# Fitting a minibinder to a Turicibacter protein

At the very end of our target, a conserved domain protein from Turicibacter, a phenylalanine sits on a short tail. It marks one edge of a largely helical site, where hydrophobic side chains are bordered by charged ones.

The target sequence: MSVVEIHMELTNKQYALQDHLFELQHEMDLVEKNIEAHEQDPFISEEQVQSLYRHLWSLQADFNESKKELETVKKRLSELVEIVGGIMSSDF

The starting binder, 89 residues long: SNPNAEILNEEEVKAFALEATIQVAAFIARKDAAGEVDSLDEFRDENLGKFRSKMLAQPRIDFTEDQVDFIMAFMREQLTEVVRYLQSQ

The predicted pose of the binder on its target:
Amino acid sequence: MSVVEIHMELTNKQYALQDHLFELQHEMDLVEKNIEAHEQDPFISEEQVQSLYRHLWSLQADFNESKKELETVKKRLSELVEIVGGIMSSDF
Amino acid sequence: SNPNAEILNEEEVKAFALEATIQVAAFIARKDAAGEVDSLDEFRDENLGKFRSKMLAQPRIDFTEDQVDFIMAFMREQLTEVVRYLQSQ
């Protein structure tokens, strides 16, 4: 396994999480705009608006969970970099 | 052994091996550029030995024998390519 292959594996996980966060943010923005428009429309049922709120809350939960996962991955990689750095700085 | 030492999973072992390779390669390249290396092949082997000893001595991770073998084999393979590149300059 080459350096390039391992680097791609490790960074692909971070990029996938970042892309997912951007997609979720975009979807949340769209649902928020739909909620605003639909709440002022007298022909839209309260059930339809509540369905949009439930969708928004689900997206927000997914966003927060993915953000925590990304932060955990970054912190863990930083810890490994620090350990290697400690090895290299002592009597190398 | 340190009772608080961690055991790495497969992905973390790969991340560790990659980072170790990057930092040792950078060290070798800097010393070579400074004119401080007589034999890049011997310097690679010397630094692999030093890294192995210090990796085993640090208190934060308990490496298994298989993990040590993987890390050292990976680093040697990659640093051999680095040395060939430096020798071609």
């Amino acid at each position: 396994m080459s350096v390039v292959e391992i680097h791609m594996e490790l960074t692909n996980k971070q990029y996938a999480l970042q892309d997912h966060l951007f997609e979720l943010q975009h979807e949340m923005d769209l649902v928020e705009k739909n909620i605003e428009a639909h709440e002022q429309d007298p022909f839209i049922s309260e059930e339809q608006v509540q369905s949009l709120y439930r969708h928004l809350w689900s997206l927000q939960a997914d966003f927060n969970e993915s953000k925590k996962e990304l932060e955990t991955v970054k912190k863990r990689l930083s810890e490994l970099v620090e350990i290697v750095g400690g090895i290299m700085s002592s009597d190398f | 052994s340190n009772p608080n030492a961690e055991i790495l999973n497969e992905e973390e072992v790969k991340a560790f091996a990659l980072e170790a390779t990057i930092q040792v390669a950078a060290f070798i390249a800097r010393k070579d550029a400074a004119g401080e290396v007589d034999s890049l092949d011997e310097f690679r082997d010397e630094n692999l030995g030093k890294f192995r000893s210090k990796m085993l001595a640090q208190p934060r991770i308990d490496f298994t024998e298989d993990q040590v073998d993987f890390i050292m084999a990976f680093m040697r393979e990659q640093l051999t390519e680095v040395v060939r590149y430096l020798q071609s300059q």

All structures here are computed, and each mutation's effect is inferred from how a model rates the interface, with nothing measured. Mutations are always in the binder. Each mutant is built on the best design so far, the baseline, and its mutations carry forward only if it comes out ahead.

## The target's first helix and its tail

Binder K14 touches target M1 and I6 and forms a salt bridge with E9, while binder K50 rests on target F92. What does K14H/K50S do?

Prediction: Affinity stays about the same. H14 hydrogen-bonds to target E9, perhaps replacing the salt bridge, while S50 only grazes F92.

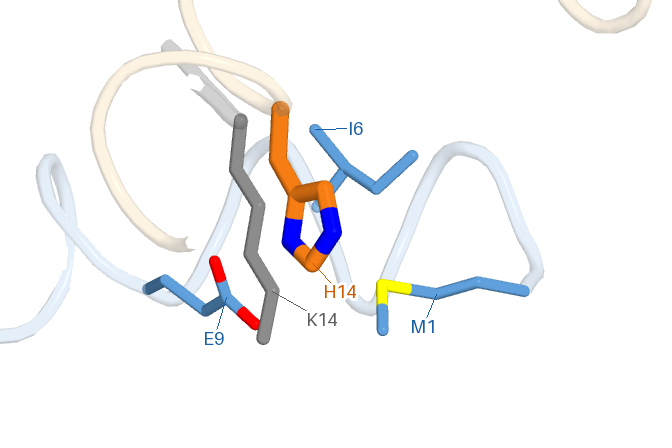
K14H beside target M1, I6 and E9, with the old side chain gray, the new one orange and target residues blue. These views use one predicted model apiece and draw its polar contacts as dashes; the discussion ignores those that don't recur across predictions.

Q78, on binder helix 3, lies against target V3. How does the aromatic Q78Y fare?

Prediction: It ties with the baseline. Y78 still meets V3, but binder L18 loses target V3 and I6, so the ring seems to bring no net benefit.

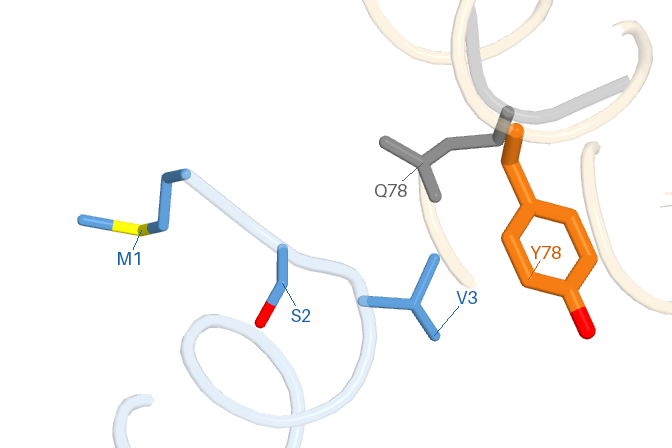
Q78Y with target M1, S2 and V3.

Binder Q23 touches target V84 and M88. Binder K54 touches target I87 and F92 and hydrogen-bonds to the S90 backbone. What about Q23W/K54W?

Prediction: The mutant is far less likely to bind, and the model cannot place it reliably. One or both tryptophans may be too bulky.

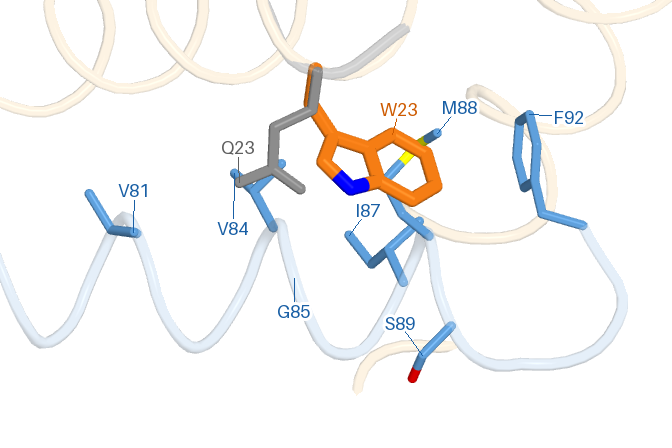
Q23W laid onto the baseline's pose, near target V84, I87 and M88.

Binder E11 skims target L10 and K13, and binder N47 contacts target F92. Does E11I/N47E matter?

Prediction: Affinity hardly moves. I11 reaches target E9, while E47 has no lasting partner. Gains and losses may cancel.

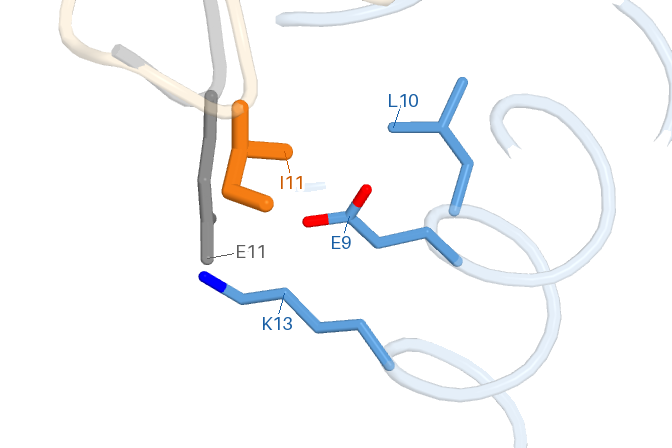
E11I with target E9, L10 and K13.

What if Q78N shortens the binder's glutamine beside target V3 by one carbon?

Prediction: Affinity rises, and Q78N enters the baseline. N78 touches the same valine, so the contacts do not explain the gain.

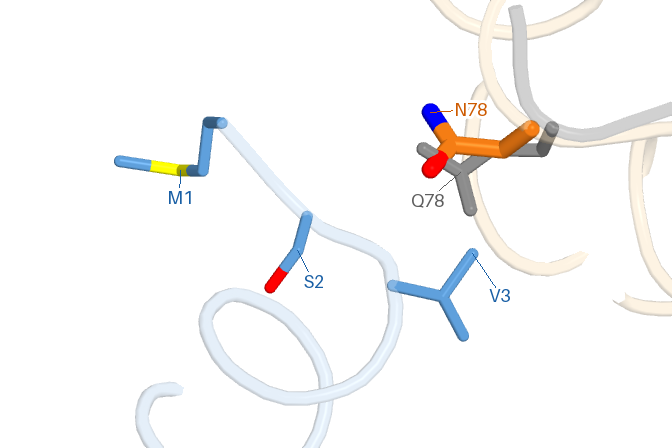
Q78N with target M1, S2 and V3.

Nearby, binder F74 covers target S2, V3 and I6. What happens with F74M?

Prediction: The two designs are about level. Methionine keeps V3 and I6, suggesting that a flexible hydrophobic chain can stand in for the ring.

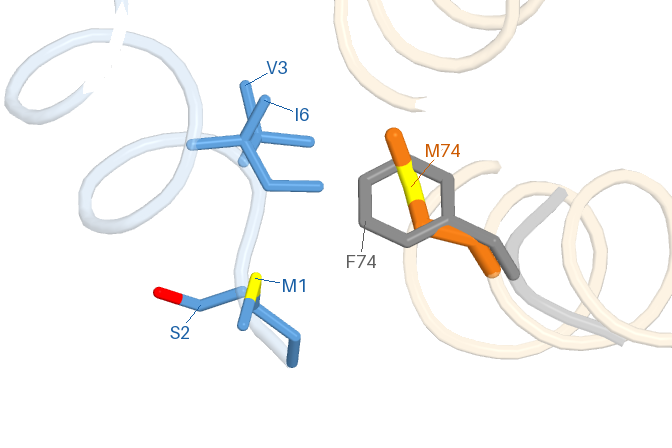
F74M with target M1, S2, V3 and I6.

## Along the target's long hydrophobic face

M55, on binder helix 2, only brushes target I87. What does the polar M55Q do?

Prediction: Affinity falls sharply, and no dependable binding arrangement emerges. With so little target contact, M55 may instead support the binder's own core.

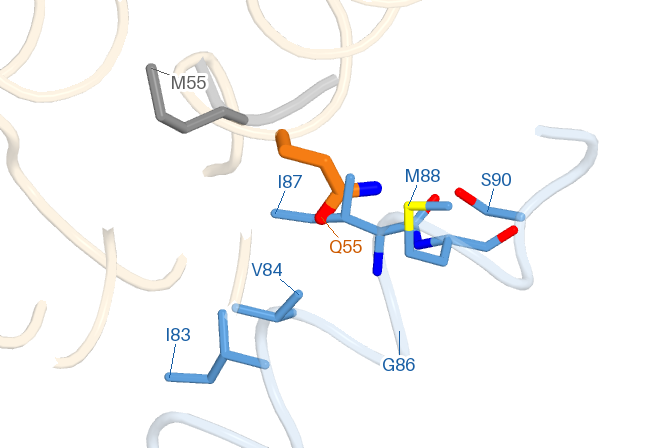
M55Q laid onto the baseline's pose, near target I83, V84 and I87.

Binder E6 pairs with target R76 but sits near the like-charged E79, and binder N47 touches target F92. How does E6M/N47T compare?

Prediction: It is about as likely to bind. M6 lies along target R76, E79 and L80, and T47 keeps F92. The new packing may just offset the lost salt bridge.

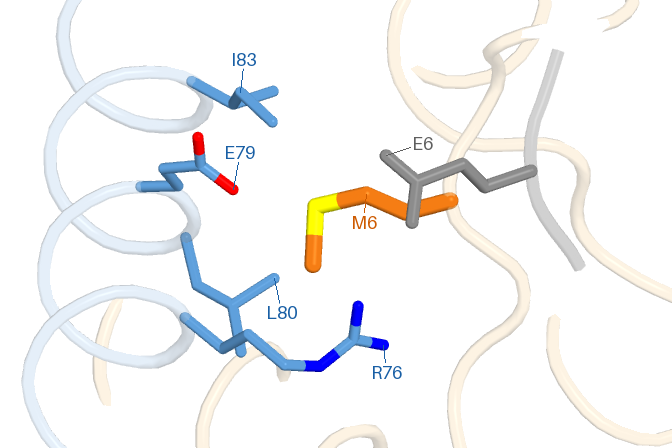
E6M with target R76, E79 and L80.

Binder E19 sits against target V81 and V84. Binder K50 touches target F92 and hydrogen-bonds to the D91 and F92 backbone. What comes of E19F/K50Y?

Prediction: The pair comes out ahead and joins the baseline. F19 contacts target L77, L80 and V81, while Y50 leans on D91 and F92. A ring plausibly suits that greasy patch better than a charge, though either mutation could contribute.

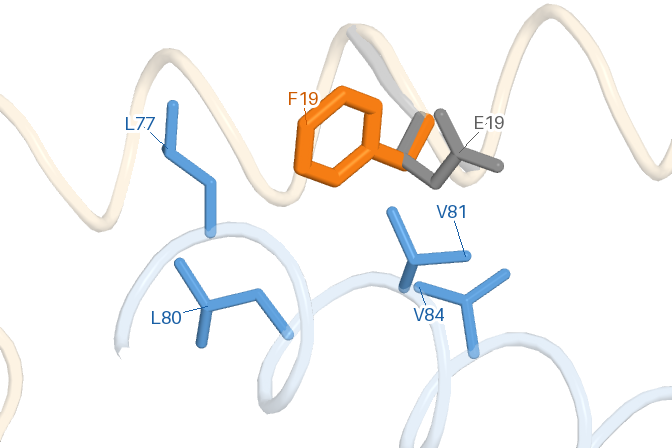
E19F with target L77, L80, V81 and V84.

What if F19R/Y50R replaces those rings, on the target's hydrophobic patch and tail, with arginines?

Prediction: This mutant lands far behind. R19 touches target V81 and V84 but neither leucine, while R50 bonds to the tail's backbone much as lysine did. Charge on the hydrophobic patch is the likelier cause.

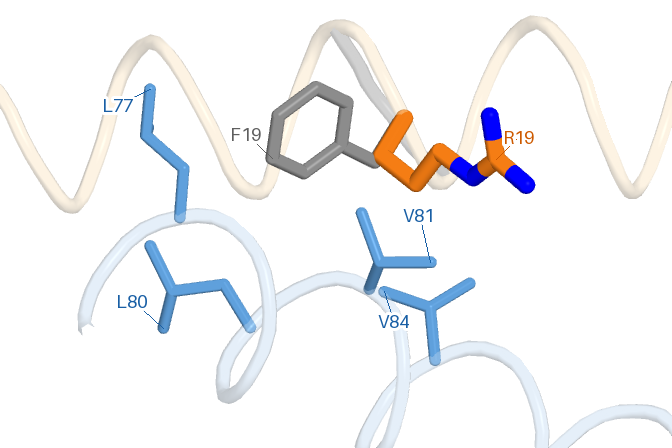
F19R with target L77, L80, V81 and V84.

Binder E6 still pairs with target R76, and binder Y50 rests on target D91 and F92. Where does E6M/Y50K land?

Prediction: It is more likely to bind and becomes the baseline. K50 regains its hydrogen bonds to the tail, M6 contacts target R76 and L80, and the backbone of binder I7 bonds to R76. Either end of the interface could be responsible.

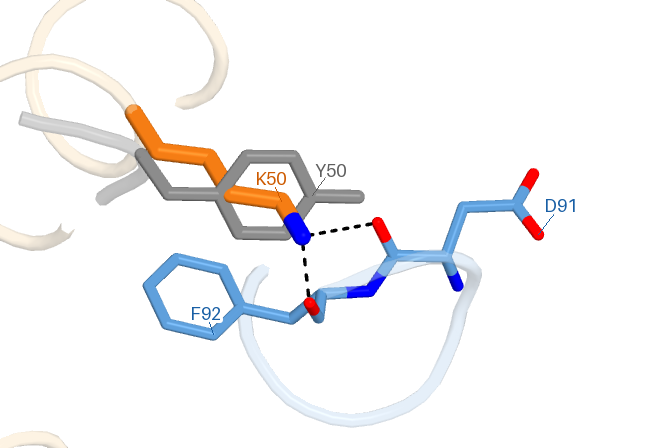
Y50K with target D91 and F92.

Binder M55 remains at the fringe of target I87. How about the smaller, branched M55V?

Prediction: Affinity is essentially unchanged. Valine also makes only glancing contact. Set beside M55Q, this suggests that being nonpolar matters more here than length.

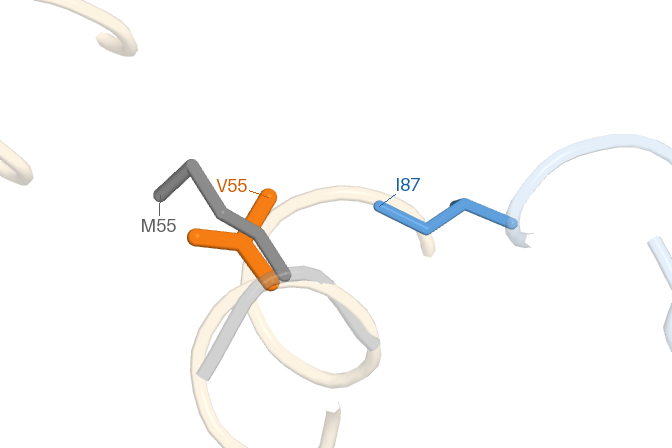
M55V with target I87.

## Around target R76, L80 and V3

Binder E12 touches target R76 and L80, forming a salt bridge with the arginine. Binder F19 covers target L80 and V81. What does E12F/F19Q do?

Prediction: Affinity falls. F12 contacts target R76, L77 and L80 without the charge pair, and Q19 keeps only V81. Both losses may count.

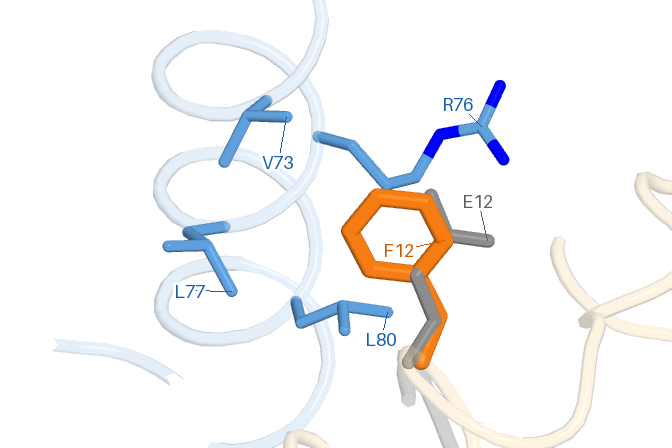
E12F with target R76, L77 and L80.

Binder N78 sits against target V3. What follows from the hydrophobic N78M?

Prediction: Binding becomes much less likely. M78 still touches V3, while binder F74 loses target S2 and binder K50 loses its bond to target D91. These small shifts hardly explain the drop, and neither does size alone, since tyrosine matched glutamine here.

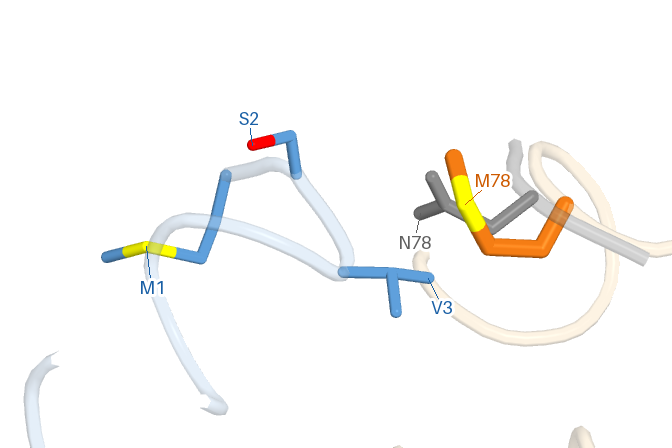
N78M with target M1, S2 and V3.

What if E12I alone changes the binder's glutamate beside target R76 and L80?

Prediction: The mutant comes out behind. Isoleucine touches both but cannot form the salt bridge, and binder M6 and L8 lose hold of target R76 and L80, respectively. The charge pair appears useful.

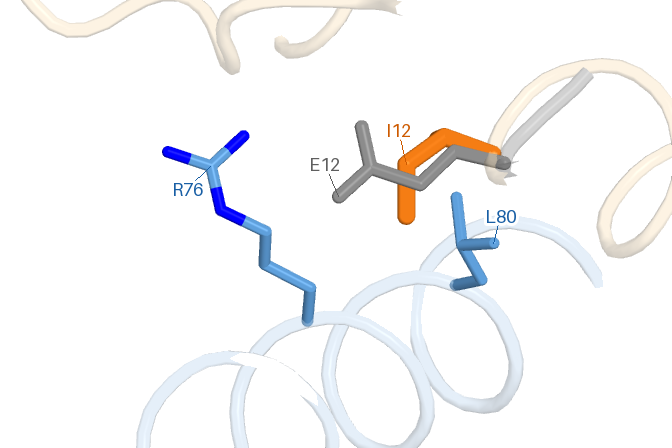
E12I with target R76 and L80.

Binder F16 lies across target L80 and V84. Does adding a hydroxyl through F16Y change anything?

Prediction: Affinity holds roughly steady. Y16 keeps V84 and loses L80, so the hydroxyl seems tolerated without helping.

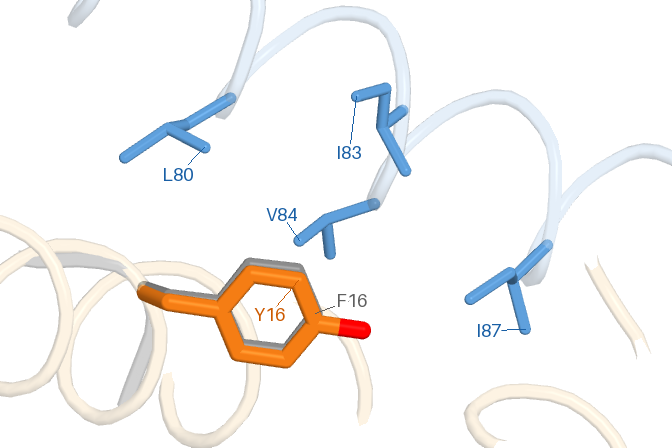
F16Y with target L80, I83, V84 and I87.

Binder I61, in a loop, touches target I83. What about changing it along with that ring, as F16Y/I61L?

Prediction: The result is another tie. Y16 touches target L80 and V84, and L61 meets L80 and I83. Lost hydrogen bonds to the tail may offset the added packing.

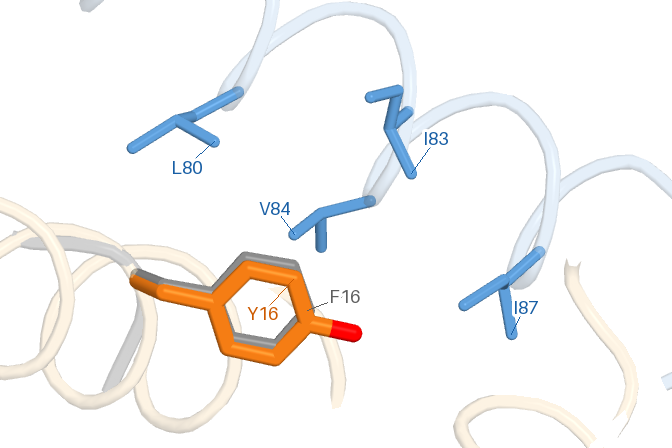
F16Y in the double mutant, with target L80, I83, V84 and I87.

Binder E12 pairs with target R76, and binder F74 spans target M1, S2, V3 and I6. How does E12F/F74Q fare?

Prediction: Affinity falls steeply. F12 touches target R76, E79 and L80 with no salt bridge, and Q74 makes no consistent contact. Losing both a charge pair and hydrophobic cover probably hurts, though their shares cannot be separated.

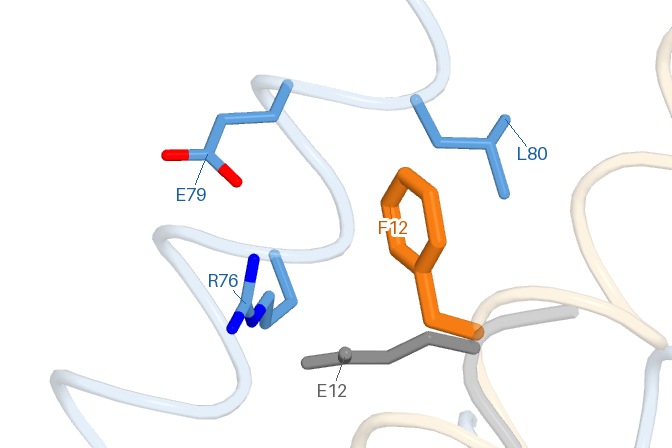
E12F with target R76, E79 and L80.

## The whole interface

The best design carries E6M/E19F/Q78N and comes out far ahead of the start in the prediction.

Its sequence: SNPNAMILNEEEVKAFALFATIQVAAFIARKDAAGEVDSLDEFRDENLGKFRSKMLAQPRIDFTEDQVDFIMAFMRENLTEVVRYLQSQ

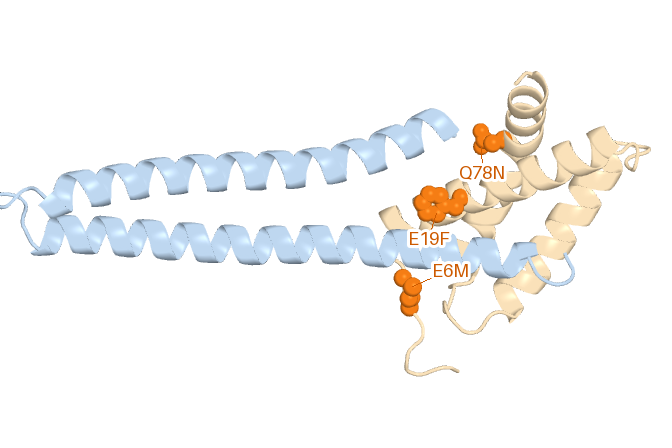
The final complex, with the target pale blue, the binder pale orange and the side chains of E6M/E19F/Q78N as orange spheres.

The predictions favor broad hydrophobic cover of the target's face from L80 to F92, supplied by binder M6, L8, F16, F19, V24, F27, F51 and I61. Tyrosine also serves at 16. Against target V3 and I6, they favor binder L18 and a hydrophobic residue at 74, either phenylalanine or methionine. Asparagine is the best residue tried at 78, for reasons the contacts leave open.

Around the rim, the favored design is polar: binder E12 pairs with target R76, and binder K50 and K54 hydrogen-bond to the tail's backbone, although position 50 accepts other residues.

The predictions argue against isoleucine at binder position 12, methionine at 78 and glutamine at 55, where nonpolar methionine and valine both serve. On the less direct evidence of double mutants, they also discourage arginine or glutamine at 19, glutamine at 74, phenylalanine at 12, and tryptophans at 23 and 54 together.